# Side-chain requirements for a minibinder against a flavin reductase-like protein

The site on this target, a flavin reductase-like domain-containing protein, posed a problem of mixed chemistry. Its aromatic and small nonpolar side chains lay among charged and hydroxyl-bearing ones, so a binder had to cover the former without leaving the latter short of polar partners. All structures were computed, and every reported effect rests on a predicted score for the interface rather than on measurement.

Target sequence: MDTKQFRNALGSFATGVTIITTRDEQGGAIGVTANSFNSLSLDPPLVLWSIGVKAFSYPAFAKAKHFAVHVLAADQQALSDRFARPSTEKFDGVAFEHGLGEVPLFPGCAAVFECSTERCVEGGDHVIMIGRVERFTVNETALPLMFYRGRYVIPEAGGIFSPPAKV

Starting 85-residue minibinder: SDAEELLRIIDELMEKYKNDKELLFMLEAMKEEILEMVKEGTESNKEEIKNSREKLEKIVEEGSENELEKIEKFLDKWLRQFLIQ

Backbone model:
Amino acid sequence: MDTKQFRNALGSFATGVTIITTRDEQGGAIGVTANSFNSLSLDPPLVLWSIGVKAFSYPAFAKAKHFAVHVLAADQQALSDRFARPSTEKFDGVAFEHGLGEVPLFPGCAAVFECSTERCVEGGDHVIMIGRVERFTVNETALPLMFYRGRYVIPEAGGIFSPPAKV
Amino acid sequence: SDAEELLRIIDELMEKYKNDKELLFMLEAMKEEILEMVKEGTESNKEEIKNSREKLEKIVEEGSENELEKIEKFLDKWLRQFLIQ
């Protein structure tokens, strides 16, 4: 299997972009960019995402009781790149509030889901993180940051909130 | 080989910017991905390595005052496809 071709094929499925945050056992702020977020269940309210077992942040998420999923807005590309980096100093100079379990909450996102960890499921070189959504917020006017074929894309504003074209 | 040249350029940048912890993390991450691509040995990996060497070499040869910023932008773009999962 050619890993590059496989990754490229996976990239044909356009996604949003998220930053997921938590606290480590020492109370340190932890965050990572991911595009694996998806809905799972309405009753109970569950979402999922996956994290690589080699990620710097994996040990913290493996033990996390709470995490927050931030659906990024179109103007948050720099924040996305910052939290994608393999770095331990991601939070220096970044403004955030505190949510459930003192997890960092970023302002200006298209949506935020505050979760308790429901279950973790092994999946090869990743672990599926299943979260029970305890509360959420939505910014109805925010355009989402999207990821397609390894590149950031944003929706054209007229395409999301424009009236249907007349036929 | 293009891989040996690319790894040499990465090692030189790690030495040049040895006091920049964040840049070192990103350079090390790229180095690890290049080594995995070499281990796989596919033609598509060889082409990606060649293109990466050419782009990074051009930035280094240019040697502008904004070299660090150009390297960071290159690394963000290059690593994005590997780090956002």

In the starting model, binder helix 2 lay against the target's Arg85–Ser87 loop, helix 3 approached the target's N-terminus, and helix 4 and the tail reached target Asp81, Phe147 and Tyr152. Every swap below was made in the binder, and each variant was built on and compared with the best design so far.

## 1. Glu48Met + Leu79Tyr

Binder Glu48 formed a salt bridge with target Lys4, while Leu79 had no persistent contact. The variant was superior by the score and was carried forward. Met48 rested against Lys4, and Tyr79 reached target Arg85 and Pro86. Binder Glu22 also traded its salt bridge with Arg85 for hydrogen bonds to target Ser87 and Thr88. The added aromatic surface plausibly helped, although neither swap was tested alone.

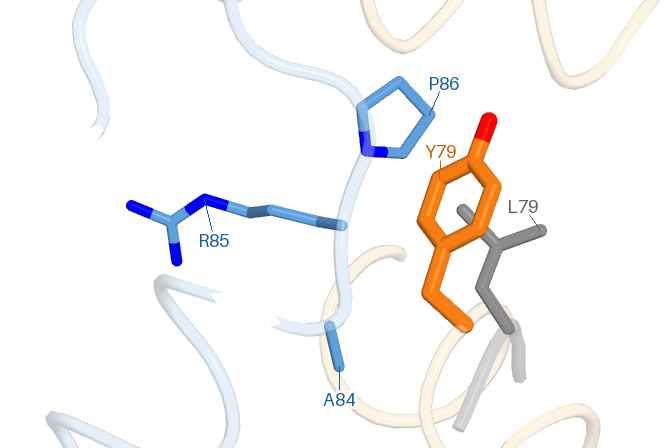
Leu79Tyr near target Ala84, Arg85 and Pro86, with the old side chain gray, the new one orange and target residues blue. Throughout, dashed lines are the polar contacts of just the one model drawn; a bond that most other predictions lack is treated as absent in the text.

## 2. Glu22Ser + Leu83Arg

Besides its hydrogen bonds, binder Glu22 touched target Glu89, and Leu83 lay against target Thr33, Phe147 and Tyr152. The predicted effect was negative, and the pair was dropped. Ser22 hardly reached the loop. Arg83 gained a salt bridge with target Asp81 and a hydrogen bond to Tyr152 but left Thr33 and Phe147. The new polar contacts apparently did not repay the losses.

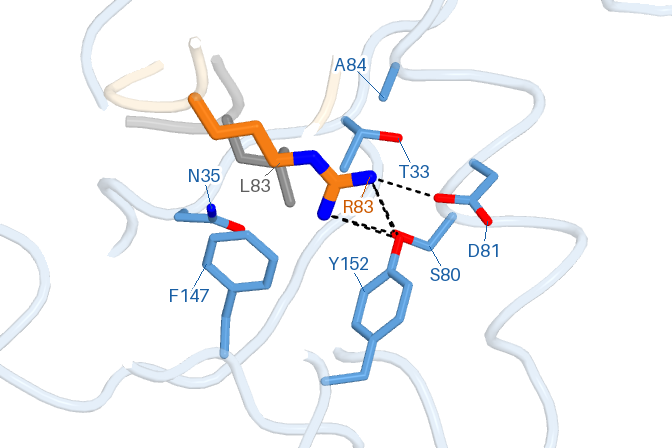
Leu83Arg among target Thr33, Asp81, Phe147 and Tyr152.

## 3. Leu83Ile

Binder Leu83, still against target Thr33, Phe147 and Tyr152, was exchanged for its isomer. By the score this variant was superior, and it was retained. Ile83 kept all three partners and added target Asn35 and Ala84, suggesting that branching nearer the backbone fitted this recess better.

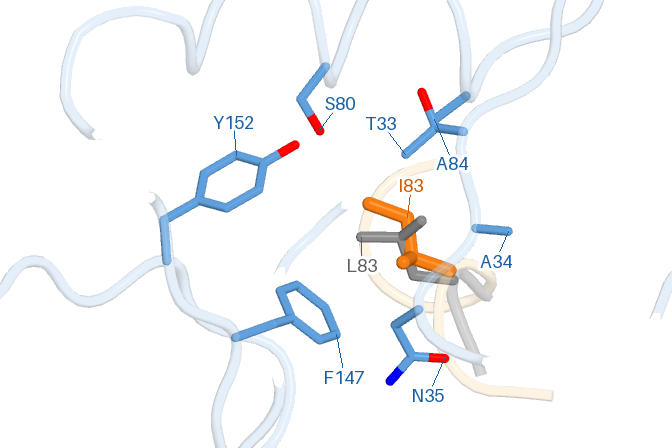
Leu83Ile among target Thr33, Asn35, Ala84, Phe147 and Tyr152.

## 4. Asn45Tyr + Asp76Thr

Binder Asn45 only grazed target Lys4. Asp76 formed a salt bridge with target Arg85 but sat beside the like-charged Asp81. The predicted effect was positive, and both swaps were kept. Tyr45 covered target Thr3 and Lys4 and hydrogen-bonded to Arg7, while Thr76 still touched Asp81 and hydrogen-bonded to Arg85. Wider coverage, relief of repulsion, or both could account for the gain.

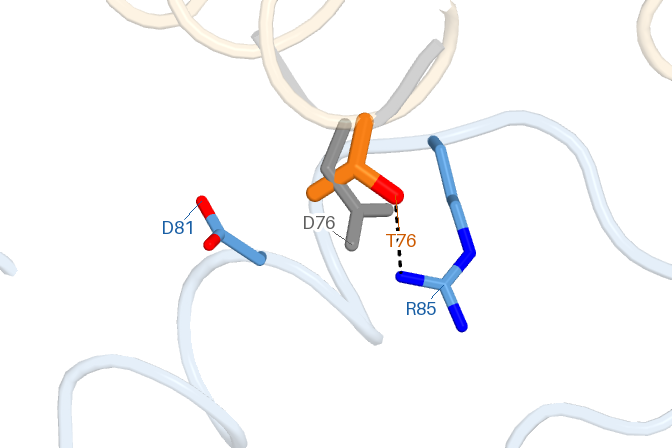
Asp76Thr beside target Asp81 and Arg85.

## 5. Phe25His + Met26Trp

Binder Phe25 contacted target Phe56 and Pro86–Thr88, and Met26 lay along target Arg85. This variant proved far inferior by the score and was discarded. His25 kept the loop contacts but lost Phe56, while Trp26 stayed on Arg85 and hydrogen-bonded to the Pro86 backbone. These modest changes did not explain so large a decline, though polarity at 25 or bulk at 26 may have been unfavorable.

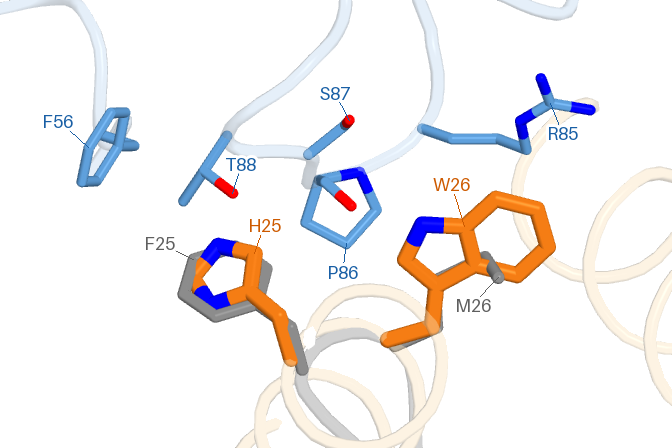
Phe25His + Met26Trp near target Phe56 and Arg85–Thr88.

## 6. Arg80Tyr + Phe82Asp

Binder Arg80 paired with target Asp81 and leaned on Tyr152, while Phe82 lay against target Arg7. The predicted effect was strongly negative, and neither swap was kept. The variant could not be placed reliably on the target, so its contacts were unknown. Removing a salt bridge and an aromatic contact together may have left helix 4 poorly anchored.

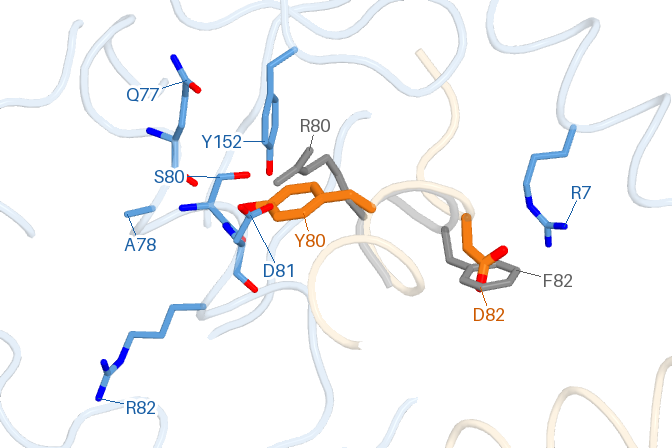
Arg80Tyr + Phe82Asp laid onto the earlier design's pose, near target Arg7, Asp81 and Tyr152.

## 7. Phe25Leu + Met48Glu

Binder Phe25 spanned target Phe56 and the Pro86–Thr88 loop, and Met48 touched target Lys4. The pair was superior by the score and became the best design so far. Leu25 contacted only Pro86 and Ser87, so the Phe56 contact appeared dispensable. Glu48 restored the salt bridge with Lys4, and binder Arg80 gained contact with target Phe147. The charge pair may have helped, but the contributions could not be separated.

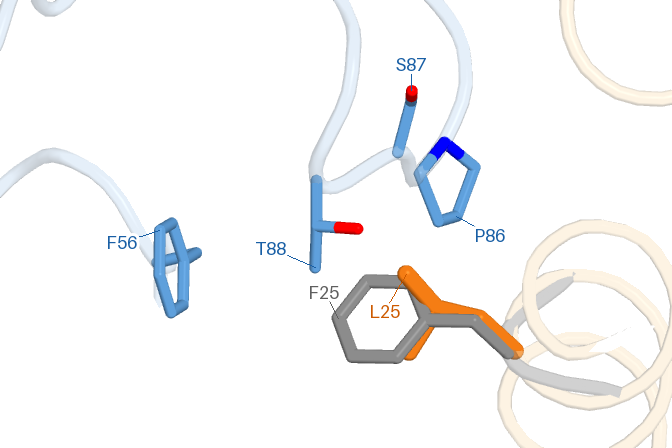
Phe25Leu near target Phe56, Pro86, Ser87 and Thr88.

## 8. Ile84Gly

In the binder's tail, Ile84 touched target Arg7 and Phe147, and its backbone hydrogen-bonded to Arg7. The predicted effect was negligible, and isoleucine stayed. Gly84 merely brushed Arg7, Asn35 and Phe147 of the target, which suggested that this side chain contributed little.

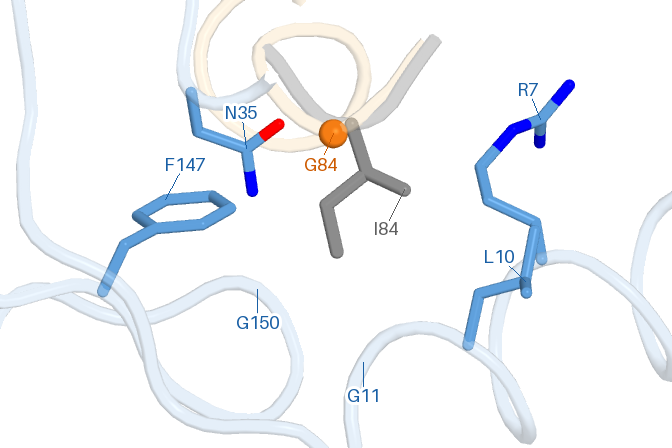
Ile84Gly near target Arg7, Asn35 and Phe147.

## 9. Glu40Gln + Arg80Leu

Binder Glu40, though close to target Asp2, hydrogen-bonded to the side chain and backbone of Thr3. Arg80 bridged to target Asp81 and lay on Phe147 and Tyr152. By the score the variant was far inferior, and it was rejected. Gln40 scarcely met Thr3, and Leu80 retained the aromatic contacts without the salt bridge. Nonpolar contact seemingly could not replace the polar bonds lost at these two positions.

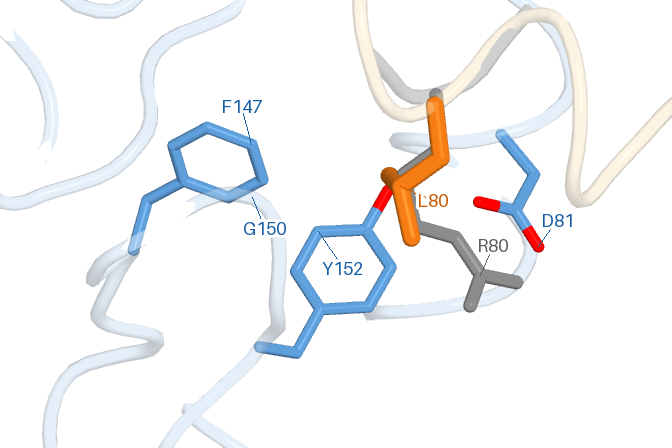
Arg80Leu near target Asp81, Phe147 and Tyr152.

## 10. Asp20Glu + Leu68Ile

Neither binder Asp20, in a loop, nor Leu68, in helix 4, held a lasting contact with the target. The score was essentially unchanged, and the swaps were not adopted. Both new residues also stayed off the interface, consistent with conservative changes having little influence there.

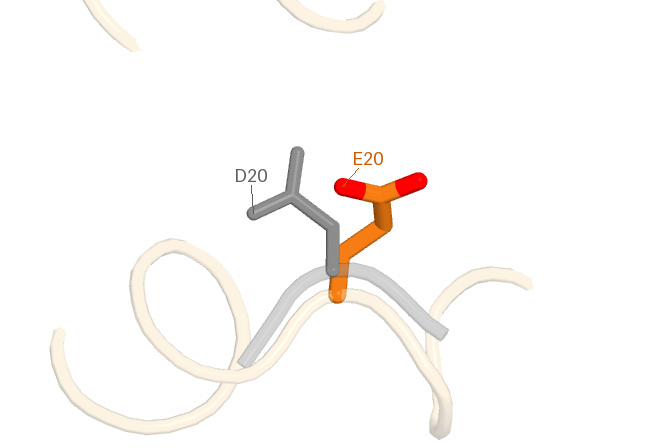
Asp20Glu, with no target residue close enough to be drawn.

## 11. Phe82His

The ring of binder Phe82 rested against target Arg7. Replacing it had a negative predicted effect, so phenylalanine remained. His82 hydrogen-bonded to Arg7 instead of lying against it. A phenyl face, which can interact favorably with a guanidinium group, probably suited this arginine better than the more polar imidazole.

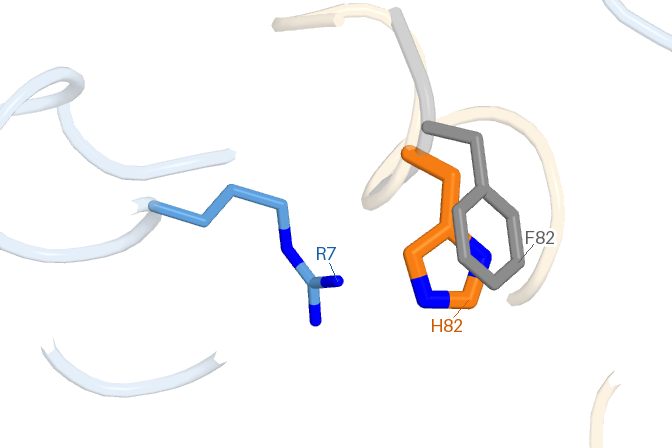
Phe82His beside target Arg7.

## 12. Glu22Ala + Phe82His

Binder Glu22 hydrogen-bonded to target Ser87 and Thr88, and Phe82 covered target Arg7. The combination was far inferior by the score and was set aside. His82 again hydrogen-bonded to Arg7, while Ala22 had no stable contact. Because the decline exceeded that of Phe82His alone, the glutamate's hydrogen bonds probably mattered, despite its proximity to target Glu89.

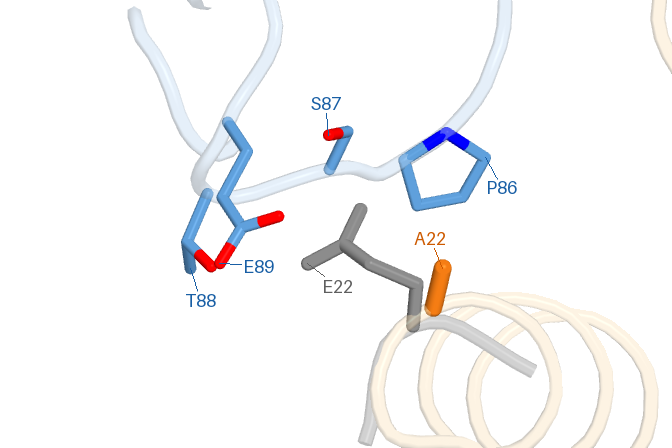
Glu22Ala near target Ser87, Thr88 and Glu89.

## 13. Glu40Tyr + Ile83Leu

Binder Glu40 held target Thr3, and Ile83 occupied the recess beside target Phe147 and Tyr152. A strongly negative effect was predicted, and the pair was abandoned. Tyr40 found no steady partner, Leu83 lost target Asn35 and Ala84, and the binder's Thr42 and Ser44 lost contacts with target Asp2 and Gln5, respectively. Leucine had already been inferior to isoleucine in variant 3, and a looser hold on the N-terminus probably added to the cost.

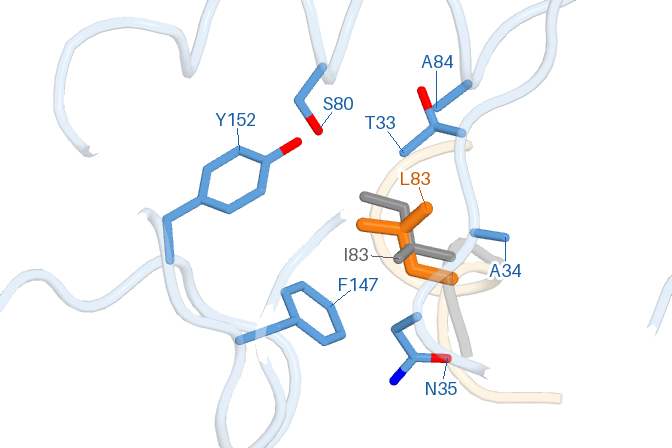
Ile83Leu among target Thr33, Asn35, Ala84, Phe147 and Tyr152.

## 14. Glu48Tyr

Binder Glu48 lay along target Lys4 and paired with its charge. The swap left the score about level and was not taken forward. Tyr48 touched Lys4 without a salt bridge, and binder Tyr45 and Gln81 gained hydrogen bonds to target Thr3 and the Gly150 backbone, respectively. The charge pair therefore seemed replaceable.

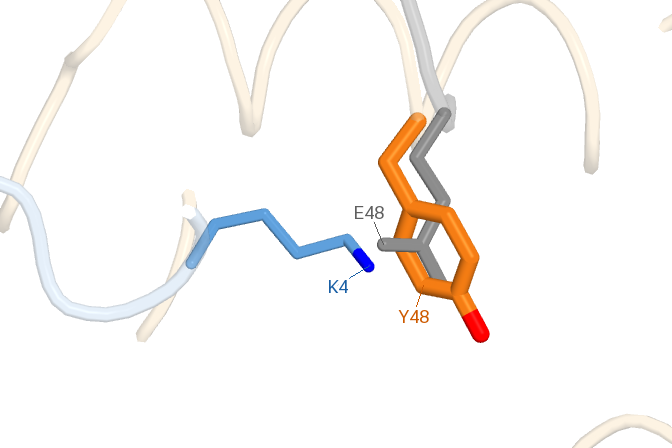
Glu48Tyr beside target Lys4.

## 15. Thr42Ser

Binder Thr42, in the loop before helix 3, touched target Asp2. No appreciable effect was predicted, and threonine was kept. Ser42 made the same contact, implying that the methyl group added little.

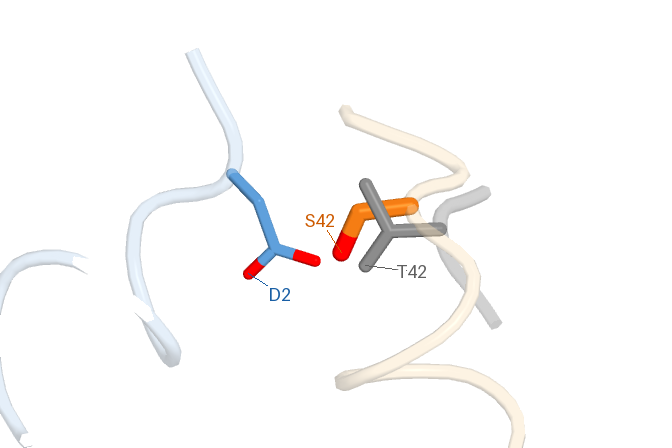
Thr42Ser beside target Asp2.

## 16. Ser44Arg + Arg80Gln

Binder Ser44 hydrogen-bonded to target Asp2 and Gln5, while Arg80 engaged target Asp81, Phe147 and Tyr152. The result was far inferior by the score and was not retained. Arg44 only skimmed target Met1–Thr3, and binder Glu40 lost its hydrogen bonds to Thr3. Gln80 hydrogen-bonded to Asp81 but lacked the salt bridge and aromatic contacts. Both regions were probably weakened, in unknown proportion.

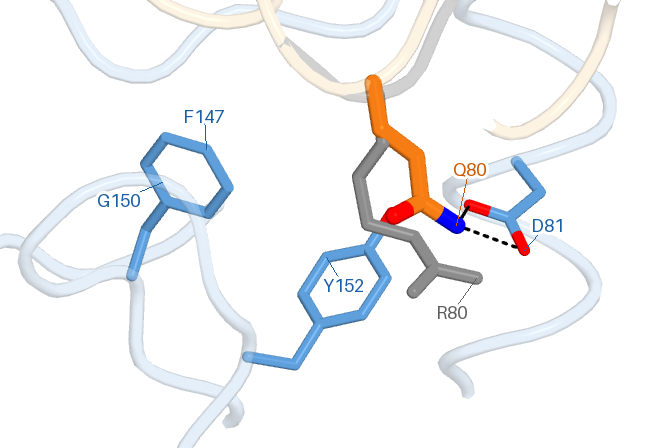
Arg80Gln near target Asp81, Phe147 and Tyr152.

## The final design and what the target favored

The best design overall was variant 7, which differed from the start by Phe25Leu + Asn45Tyr + Asp76Thr + Leu79Tyr + Leu83Ile. It was far superior to the start by the score, and its interface was predicted with confidence.

Final sequence: SDAEELLRIIDELMEKYKNDKELLLMLEAMKEEILEMVKEGTESYKEEIKNSREKLEKIVEEGSENELEKIEKFLTKWYRQFIIQ

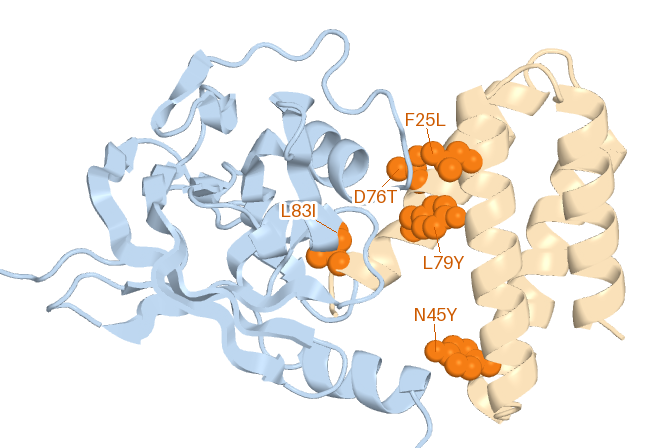
The final complex, with the target pale blue, the binder pale orange and side chains that differ from the start as orange spheres.

On binder helix 4, the predictions favored isoleucine at 83 for the recess lined by target Thr33, Asn35, Ala84, Phe147 and Tyr152, and phenylalanine over histidine at 82 against target Arg7. They also supported arginine at 80, opposite target Asp81: every variant lacking it fared far worse, although each carried a second swap.

Along the target's Arg85–Thr88 loop, the predictions favored a hydrogen-bonding glutamate at binder position 22, with nonpolar residues at 25 and 26. At the target's N-terminus, they pointed to Glu40 and a small Ser44 as hydrogen-bond partners. Binder Tyr45, Tyr79 and an uncharged Thr76 came with gains, but only in paired swaps. Positions 42, 48 and 84 tolerated the single swaps tried.

The changes to avoid, by these predictions, were shortening binder residue 22, adding bulk at 40 or 44, removing the charge at 80, and trading close nonpolar contact at 82 or 83 for polar bonds.